The binder covered a patch of strands and adjoining loops on a pancrustacean protein containing the C-terminal domain of transcriptional coactivator p15 (PC4). This surface was rich in lysine and arginine, with a few acidic residues and several exposed hydrophobic side chains among them. The binder was a 115-residue nanobody, numbered here sequentially along the chain rather than by an antibody scheme.

Target sequence: MADKGKRSLDDSDSDSGPDDRNVEQPAKSSGGGAKRFKTSDGDVYFELEKLKRVTVREFRNKIYVDIREFYEKDGKMLPGKKGIALNTSGWSKLKNLIDDVDEEIQKMA

Starting nanobody: QVQLQESGGGLVQAGGSLRLSCAASGSVLDDDIWTWYRQAPGKQREWVATMAIFDFTVYASSVEGRFTLSRDNAKNTVYLQMNSLKPEDTAVYYCNLYTDDGQYWGQGTQVTVSS

Co-folded model of the target and the binder:
Amino acid sequence: MADKGKRSLDDSDSDSGPDDRNVEQPAKSSGGGAKRFKTSDGDVYFELEKLKRVTVREFRNKIYVDIREFYEKDGKMLPGKKGIALNTSGWSKLKNLIDDVDEEIQKMA
Amino acid sequence: QVQLQESGGGLVQAGGSLRLSCAASGSVLDDDIWTWYRQAPGKQREWVATMAIFDFTVYASSVEGRFTLSRDNAKNTVYLQMNSLKPEDTAVYYCNLYTDDGQYWGQGTQVTVSS
């Protein structure tokens, strides 16, 4: 039975974020900032780990920040099932929470 | 639970085209992963194409440039457009949906490409 029917890319603010299967290369040299990679489609992504990315992409006239695991199939990189796509509103809310999250981390240290 | 129904298979001459459909009953999420596989008689099941979140698609090298995945969200259906068909494309084509709750398979649809 369907129990996940509210996770749509159309109107939902909770999920989605395409990424690419293209050859990656650094977009520019990193000095004080994170390395940017670009796909052949022009989407920009940042690596969190070897197989985890933060991708900024437009899809169906909306901008998404997709935080997601990737996997390799037939020599190509594909977004996996594990991740979350934020629209720009969700991203702004996450940015506003960063200091509070850091405070909670410090309490555990 | 999800049930998958493939359709659109048949007999076609080499160089021809077919469009397969895989319709899901039940709820399909935008981050569920659709995959087409095929199996020719006496051979192992072969991966053909996958559609992931944001309609991100990837194809096996043997079909790239000839096959195209697409979907209709309103109908919970994916399509495999198969162009420039070759006799080696002859197989039973299976649709698979990978969800948080597990994988689901259709019963398959036969594609036969005559030379």
């Amino acid at each position: 039975m369907a129990d996940k029917g509210k996770r749509s890319l159309d109107d939902s603010d909770s999920d989605s974020g395409p990424d690419d299967r293209n050859v990656e290369q650094p977009a520019k040299s990193s000095g004080g900032g994170a390395k940017r990679f670009k796909t052949s489609d022009g989407d920009v992504y940042f690596e969190l780990e070897k197989l985890k990315r933060v991708t900024v992409r437009e899809f169906r006239n909306k901008i998404y920040v997709d935080i997601r695991e990737f996997y390799e199939k037939d020599g190509k990189m594909l977004p996996g099932k594990k991740g979350i796509a934020l629209n720009t509103s969700g991203w702004s809310k996450l940015k506003n929470l960063i200091d509070d999250v850091d405070e909670e981390i410090q309490k555990m240290a | 639970q999800v049930q998958l129904q493939e359709s659109g298979g048949g007999l076609v001459q080499a160089g021809g085209s077919l469009r397969l459909s895989c319709a899901a009953s039940g709820s399909v999420l935008d981050d569920d992963i659709w995959t087409w596989y095929r199996q020719a008689p006496g051979k192992q099941r072969e991966w053909v194409a996958t559609m992931a979140i944001f309609d991100f698609t990837v194809y096996a090298s043997s079909v790239e440039g000839r096959f195209t995945l697409s979907r209709d969200n309103a109908k919970n259906t994916v399509y495999l457009q198969m162009n420039s068909l070759k006799p080696e494309d002859t197989a039973v084509y299976y649709c698979n949906l990978y969800t948080d709750d597990g994988q689901y398979w259709g019963q398959g649809t036969q594609v036969t490409v005559s030379s």

At the start, the nanobody's CDR2 lay across target Phe59, Tyr64, Leu78 and Pro79. Aspartates in CDR1 and CDR3 paired with target Arg7 and Lys81, and framework residues met the target from Lys73 to Lys76. Each step changed the current lead, the best design up to that point, and was compared with it. All structures and effects on binding came from predicted complexes and their scoring, not from measurement.

## Step 1: D55P+Y98W

D55P+Y98W was predicted to bind more weakly than the starting design. In CDR2, Pro55 kept the packing of Asp55 on target Phe59 but could not form its salt bridge with Arg60. In CDR3, Trp98 lay against target Tyr71, Gly80 and Lys81, whereas Tyr98 had only grazed Lys81. The nanobody shifted, its Ile53 leaving target Pro79, and these losses may have outweighed the larger ring's contacts.

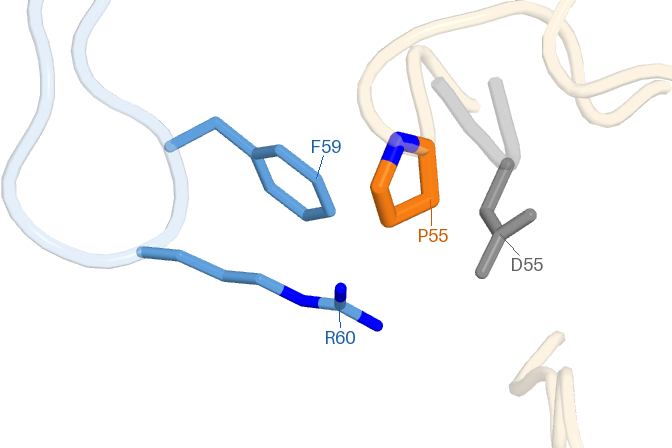
D55P near target Phe59 and Arg60, with the old side chain in gray, the new one in orange and target residues in blue. Each close-up shows one of several predicted models, with close polar atoms joined by dashes; the text goes by what most predictions agree on, which may be fewer bonds.

## Step 2: D31Q+D101W

D31Q+D101W was inferior by the score. Asp31 in CDR1 had formed salt bridges with target Arg7 and Lys81, while Asp101 in CDR3 had no consistent partner. The variant could not be placed reliably. Removing two negative charges plausibly reduced attraction to this basic surface.

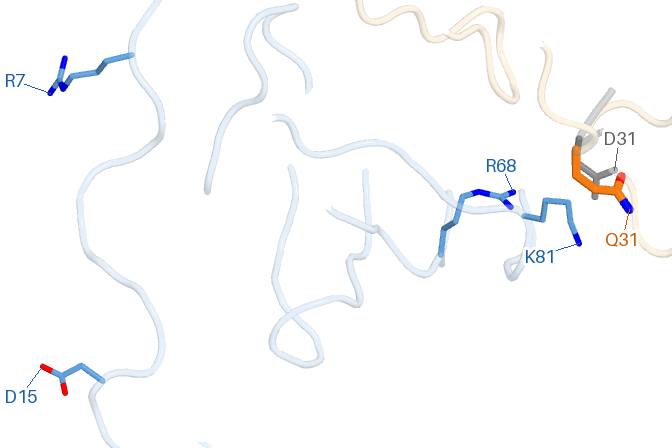
D31Q with target Arg7, Asp15, Arg68 and Lys81.

## Step 3: T57D+T99E

The pair T57D+T99E was predicted to be deleterious. Position 57 in CDR2 made no stable contact as either residue, and Glu99 in CDR3 merely brushed target Lys81, as threonine had. The nanobody moved, but the contacts did not explain the decline. Neither added acid formed a salt bridge.

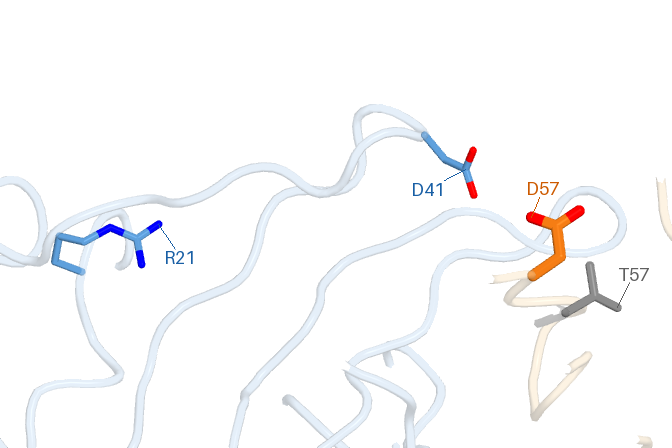
T57D with target Arg21 and Asp41.

## Step 4: I53S+D100E

Weaker binding was predicted for I53S+D100E. Ile53 in CDR2 had packed against target Arg68 and Pro79, but the small, polar serine only skimmed Arg57 and Arg68. Glu100 in CDR3 kept the charge of Asp100 yet lost its salt bridges with target Arg7 and Lys81. As the nanobody shifted, its Phe54 also left target Tyr64 and Asp66. Any of these losses could have mattered.

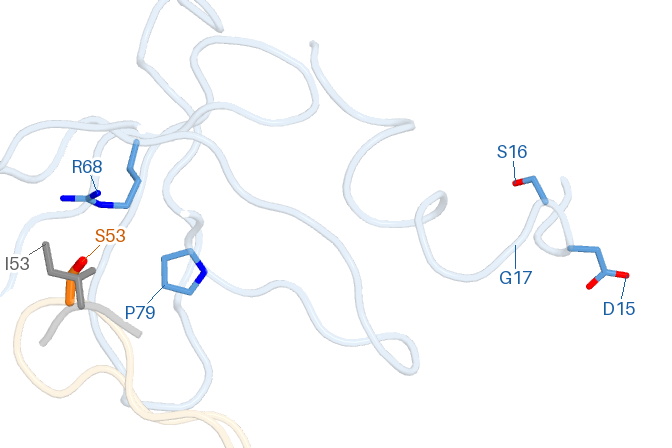
I53S with nearby target residues, including Arg68 and Pro79.

## Step 5: D32I+D101V

D32I+D101V was predicted to bind much more weakly. It replaced two more-exposed charges with hydrocarbon: Asp32 in CDR1, which had paired with target Lys81, and Asp101, which had no regular contact. No dependable complex emerged, so the cause remained uncertain.

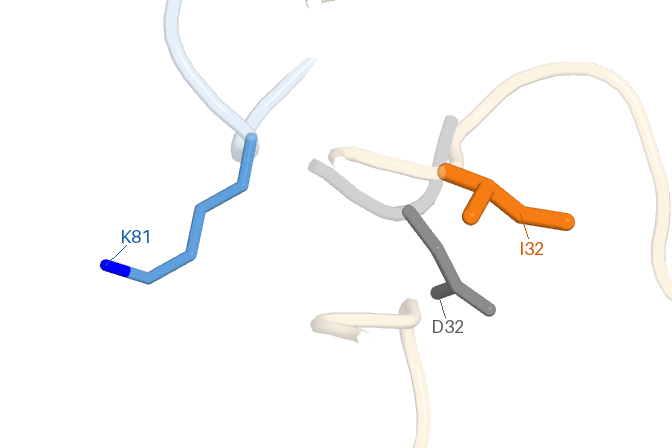
D32I beside target Lys81.

## Step 6: L29I+F54Y

By the score, L29I+F54Y was inferior. Leu29 in CDR1 had hardly reached target Arg7, whereas Phe54 in CDR2 had nestled among target Leu9, Phe59, Tyr64 and Asp66. The variant's placement was uncertain. That site may have had little room for a hydroxyl, although the change at 29 could also have contributed.

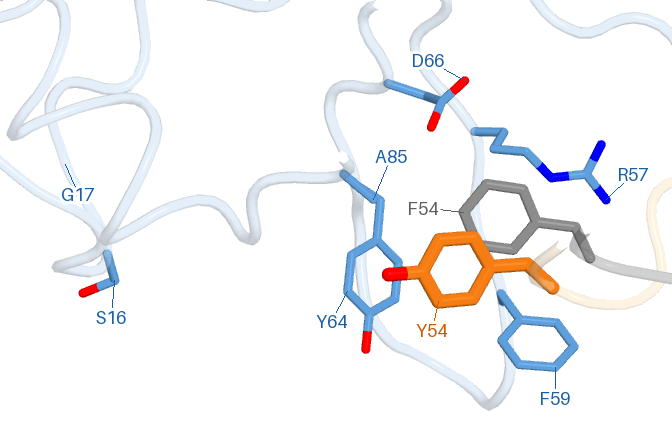
F54Y among target residues including Phe59, Tyr64 and Asp66.

## Step 7: D32E+V58D

D32E+V58D was predicted to be strongly deleterious. The first change lengthened an acid that had paired with target Lys81. The second put a charge where Val58 of CDR2 had rested on target Lys76 and Leu78. The prediction found no convincing arrangement, but a carboxylate would be expected to suit a leucine surface poorly.

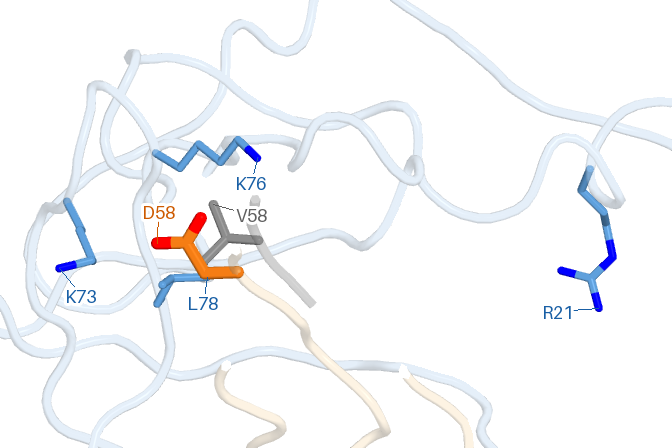
V58D with target Arg21, Lys73, Lys76 and Leu78.

## Step 8: V58Y+T99A

V58Y+T99A was predicted to bind more tightly and became the current lead. Where valine had touched target Lys76 and Leu78, Tyr58 spread over Leu78 and Pro79. Ala99, like threonine, made only glancing contact with target Lys81. The nanobody resettled, with its Thr50 reaching Leu78 and its Phe56 leaving Pro79. An aromatic ring on two hydrophobic side chains was the likelier source of the gain, though the changes were not tested separately.

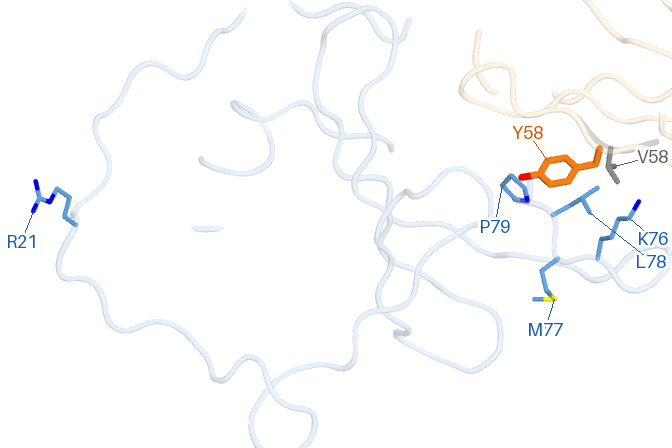
V58Y with target residues including Lys76, Leu78 and Pro79.

## Step 9: D55G+Y58V

Against the new lead, D55G+Y58V was far inferior by the score. Gly55 had no side chain to maintain the packing of Asp55 on target Phe59. Val58 returned to target Lys76 and Leu78, and nanobody Phe56 regained Pro79. The result fitted a preference for tyrosine at 58, but glycine may also have loosened CDR2.

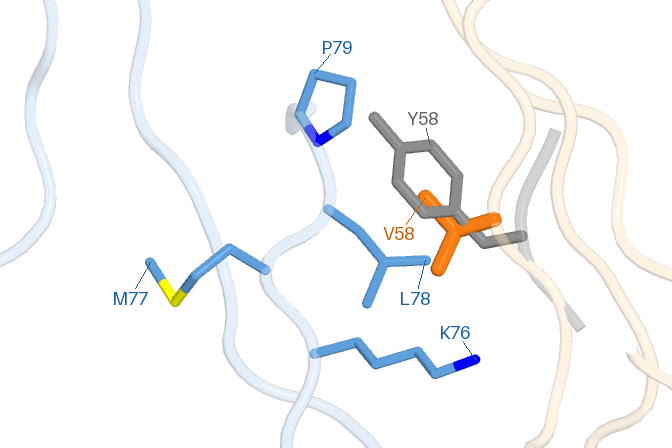
Y58V with target Lys76, Met77, Leu78 and Pro79.

## Step 10: D55P+A99E

Much weaker binding was predicted for D55P+A99E. Asp55 had lain against target Phe59, and Ala99 had scarcely met Lys81. The variant had no trustworthy placement. Both substitutions had appeared in earlier unfavorable pairs, so neither could be singled out, although proline might have strained the CDR2 backbone.

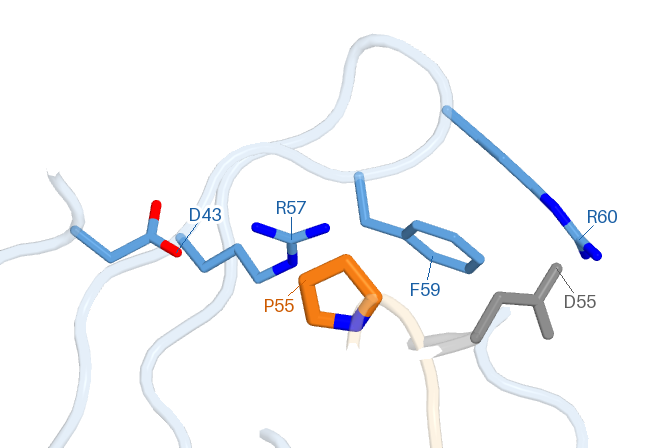
D55P, laid onto the earlier design's pose, with target Asp43, Arg57, Phe59 and Arg60.

## Step 11: I53P+F54L

I53P+F54L was predicted to be highly deleterious. In the current lead, Ile53 covered target Arg68 and Pro79, and Phe54 contacted target Arg57, Phe59, Tyr64, Asp66 and Ala85. With both replaced, the complex could not be modelled with confidence. The new residues were still hydrophobic, which suggested that side-chain shape or loop geometry also mattered.

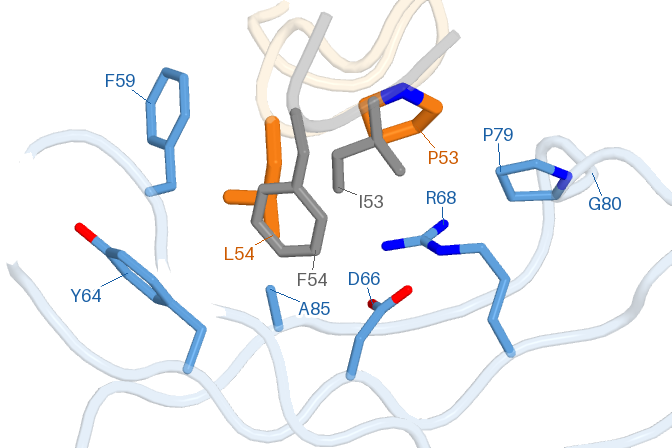
I53P+F54L with target residues including Phe59, Tyr64, Arg68 and Pro79.

## Step 12: D32T+F56L

D32T+F56L was predicted to be neutral, and the current lead was kept. Thr32 gave up the salt bridge with target Lys81 for a faint contact. Leu56 in CDR2 only grazed target Asp41, Arg57 and Pro79, whereas Phe56 had packed on Arg57. The nanobody shifted, but apparently neither that salt bridge nor the ring was indispensable in this design.

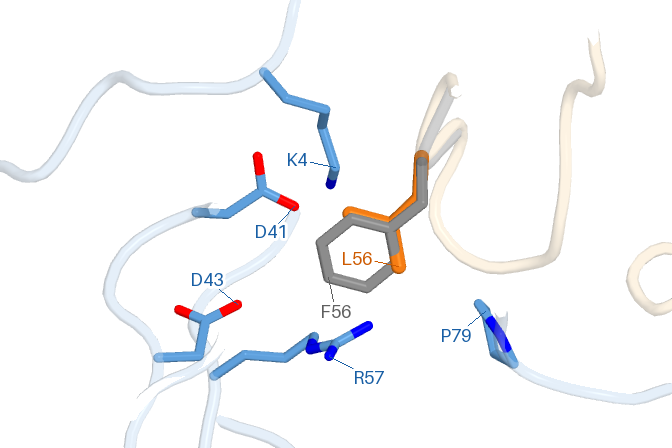
F56L with target residues including Asp41, Asp43, Arg57 and Pro79.

## Step 13: D30E+F54T

The score made D30E+F54T far inferior. Asp30 in CDR1 had hydrogen-bonded to target Ser8 and touched Leu9, while Phe54 had occupied the site around target Phe59 and Tyr64. No reliable binding position was found. Threonine was probably too small to stand in for the ring, although the longer acid at 30 could have shared the blame.

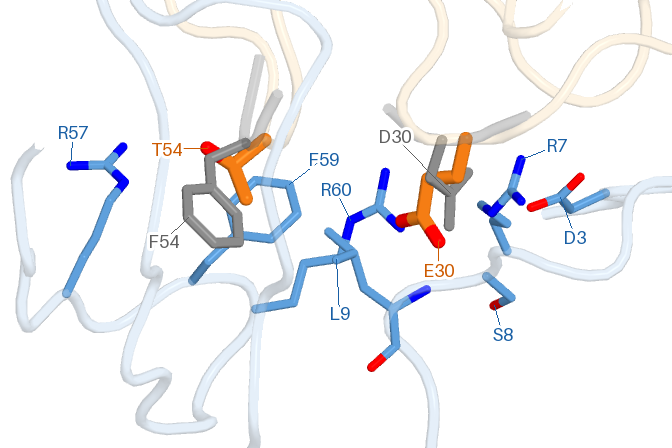
D30E+F54T, laid onto the earlier design's pose, with target residues including Ser8, Leu9, Arg57 and Phe59.

## Step 14: F56K+Y98E

Tighter binding was predicted for F56K+Y98E, which became the current lead. Lys56 kept the packing on target Arg57 and added salt bridges with target Asp41 and Asp43, at the cost of bringing its charge near that arginine. Glu98 lay against target Lys81 as tyrosine had, without forming a salt bridge. The nanobody shifted, and its Asp55 paired with target Arg60 again. The new ion pairs offered a plausible explanation, though Glu98 may also have helped near the basic lysine.

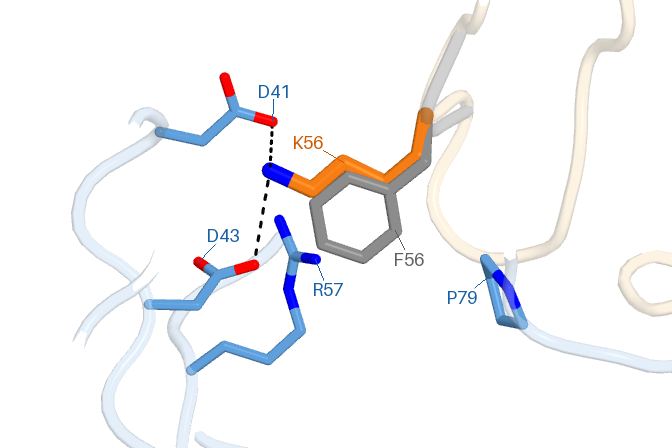
F56K with target Asp41, Asp43, Arg57 and Pro79.

## Step 15: D32E+Y58R

D32E+Y58R was predicted to bind far more weakly than this lead. Glu32 lost the salt bridge and most of the contact with target Lys81. Arg58 stayed on target Leu78, paired with Asp41 and hydrogen-bonded to the Met77 backbone, but left Pro79. In the shifted complex, nanobody Lys56 reached Pro79, while Phe54 lost target Tyr64 and Asp55 lost Arg60. The new polar contacts apparently did not repay this disruption.

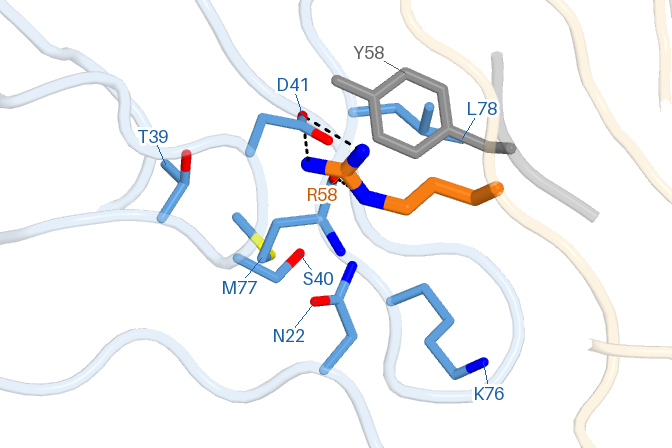
Y58R with target residues including Asp41, Met77 and Leu78.

## Step 16: D32L+Y59N

A strongly deleterious effect was predicted for D32L+Y59N. Leu32 made no lasting contact, and as the nanobody moved, its Asp31 also lost the salt bridge with target Lys81. Asn59 in CDR2 kept the backbone hydrogen bond that Tyr59 had made with target Lys76. Losing both CDR1 salt bridges was the visible cost, although the tyrosine might also have supported the nanobody's fold.

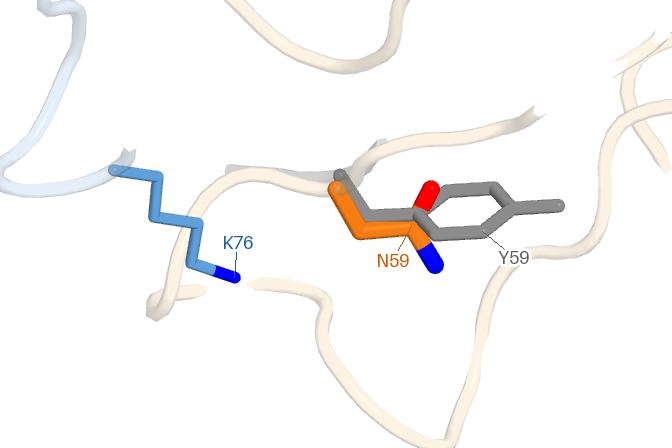
Y59N beside target Lys76.

## Step 17: D31V+I33Y

D31V+I33Y came out inferior by the score. Val31 exchanged a salt bridge with target Lys81 for a backbone hydrogen bond. Tyr33, also in CDR1, kept the packing of isoleucine on target Gly80 and Lys81, extended it to Pro79, and hydrogen-bonded to the backbone of Pro79 and Gly80. Target Arg60 switched from nanobody Asp55 to Asp30. The lost charge beside Lys81 may have counted for more than the added contacts.

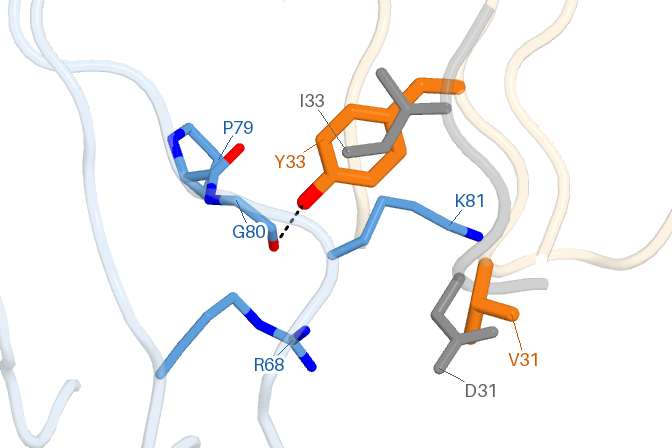
D31V+I33Y with target Arg68, Pro79, Gly80 and Lys81.

## Step 18: F54N+K56E

F54N+K56E was predicted to bind much more weakly. Asn54 retained only target Phe59, giving up Arg57, Tyr64 and Asp66. Glu56 paired with target Arg57 but lost the salt bridges to Asp41 and Asp43, and sat close to the like charge of Asp43. The nanobody shifted, and its Asp55 lost target Arg60. Both the missing ring and the reversed charge probably contributed.

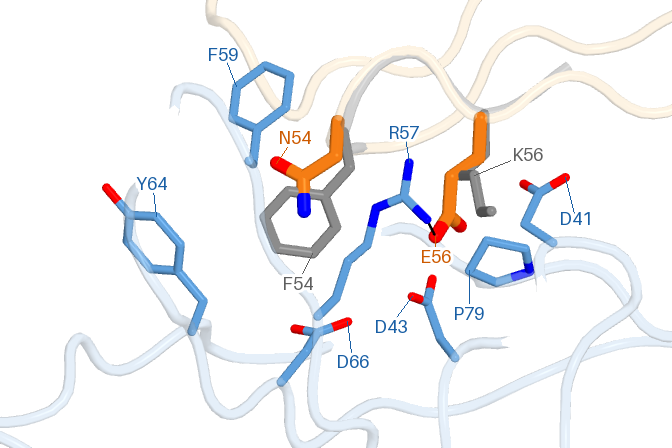
F54N+K56E with target residues including Asp41, Asp43, Arg57, Phe59 and Tyr64.

## The resulting design

The best design was the lead from step 14, carrying F56K+V58Y+Y98E+T99A. It was predicted to bind much more tightly than the start, with a moderately confident interface.

Final nanobody: QVQLQESGGGLVQAGGSLRLSCAASGSVLDDDIWTWYRQAPGKQREWVATMAIFDKTYYASSVEGRFTLSRDNAKNTVYLQMNSLKPEDTAVYYCNLEADDGQYWGQGTQVTVSS

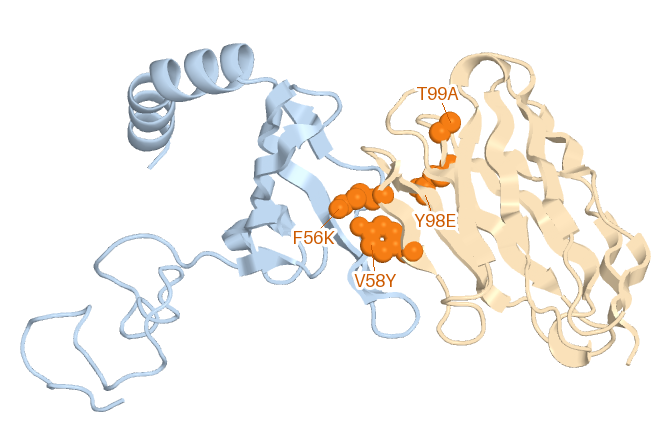
The final complex, with the target in pale blue, the nanobody in pale orange and the side chains that differ from the start as orange spheres.

Because changes always came in pairs, preferences at single positions remained inferences. The predictions favored a CDR2 with well-fitted nonpolar contacts: Ile53 on target Arg68 and Pro79, Phe54 against target Phe59 and Tyr64, and Tyr58 over target Leu78 and Pro79. Around these, they favored charges matched to local partners, with Lys56 facing target Asp41 and Asp43, Asp55 beside Arg60, and Asp31, Asp32 and Asp100 around Lys81. Nanobody Trp47, Ser61 and Glu64 supplied framework contacts with target Lys73, Asp74 and Lys76, but were never varied.

The predictions disfavored variants that replaced Phe54, even with tyrosine or leucine, put proline or glycine at 55, or put a charge at 58. Variants that lengthened an interface aspartate to glutamate or made position 32 hydrophobic also fared poorly, although threonine at 32 was tolerated. Overall, the modelled interface rewarded added contacts when the packing of Phe54 and the acidic cluster at target Lys81 stayed in place.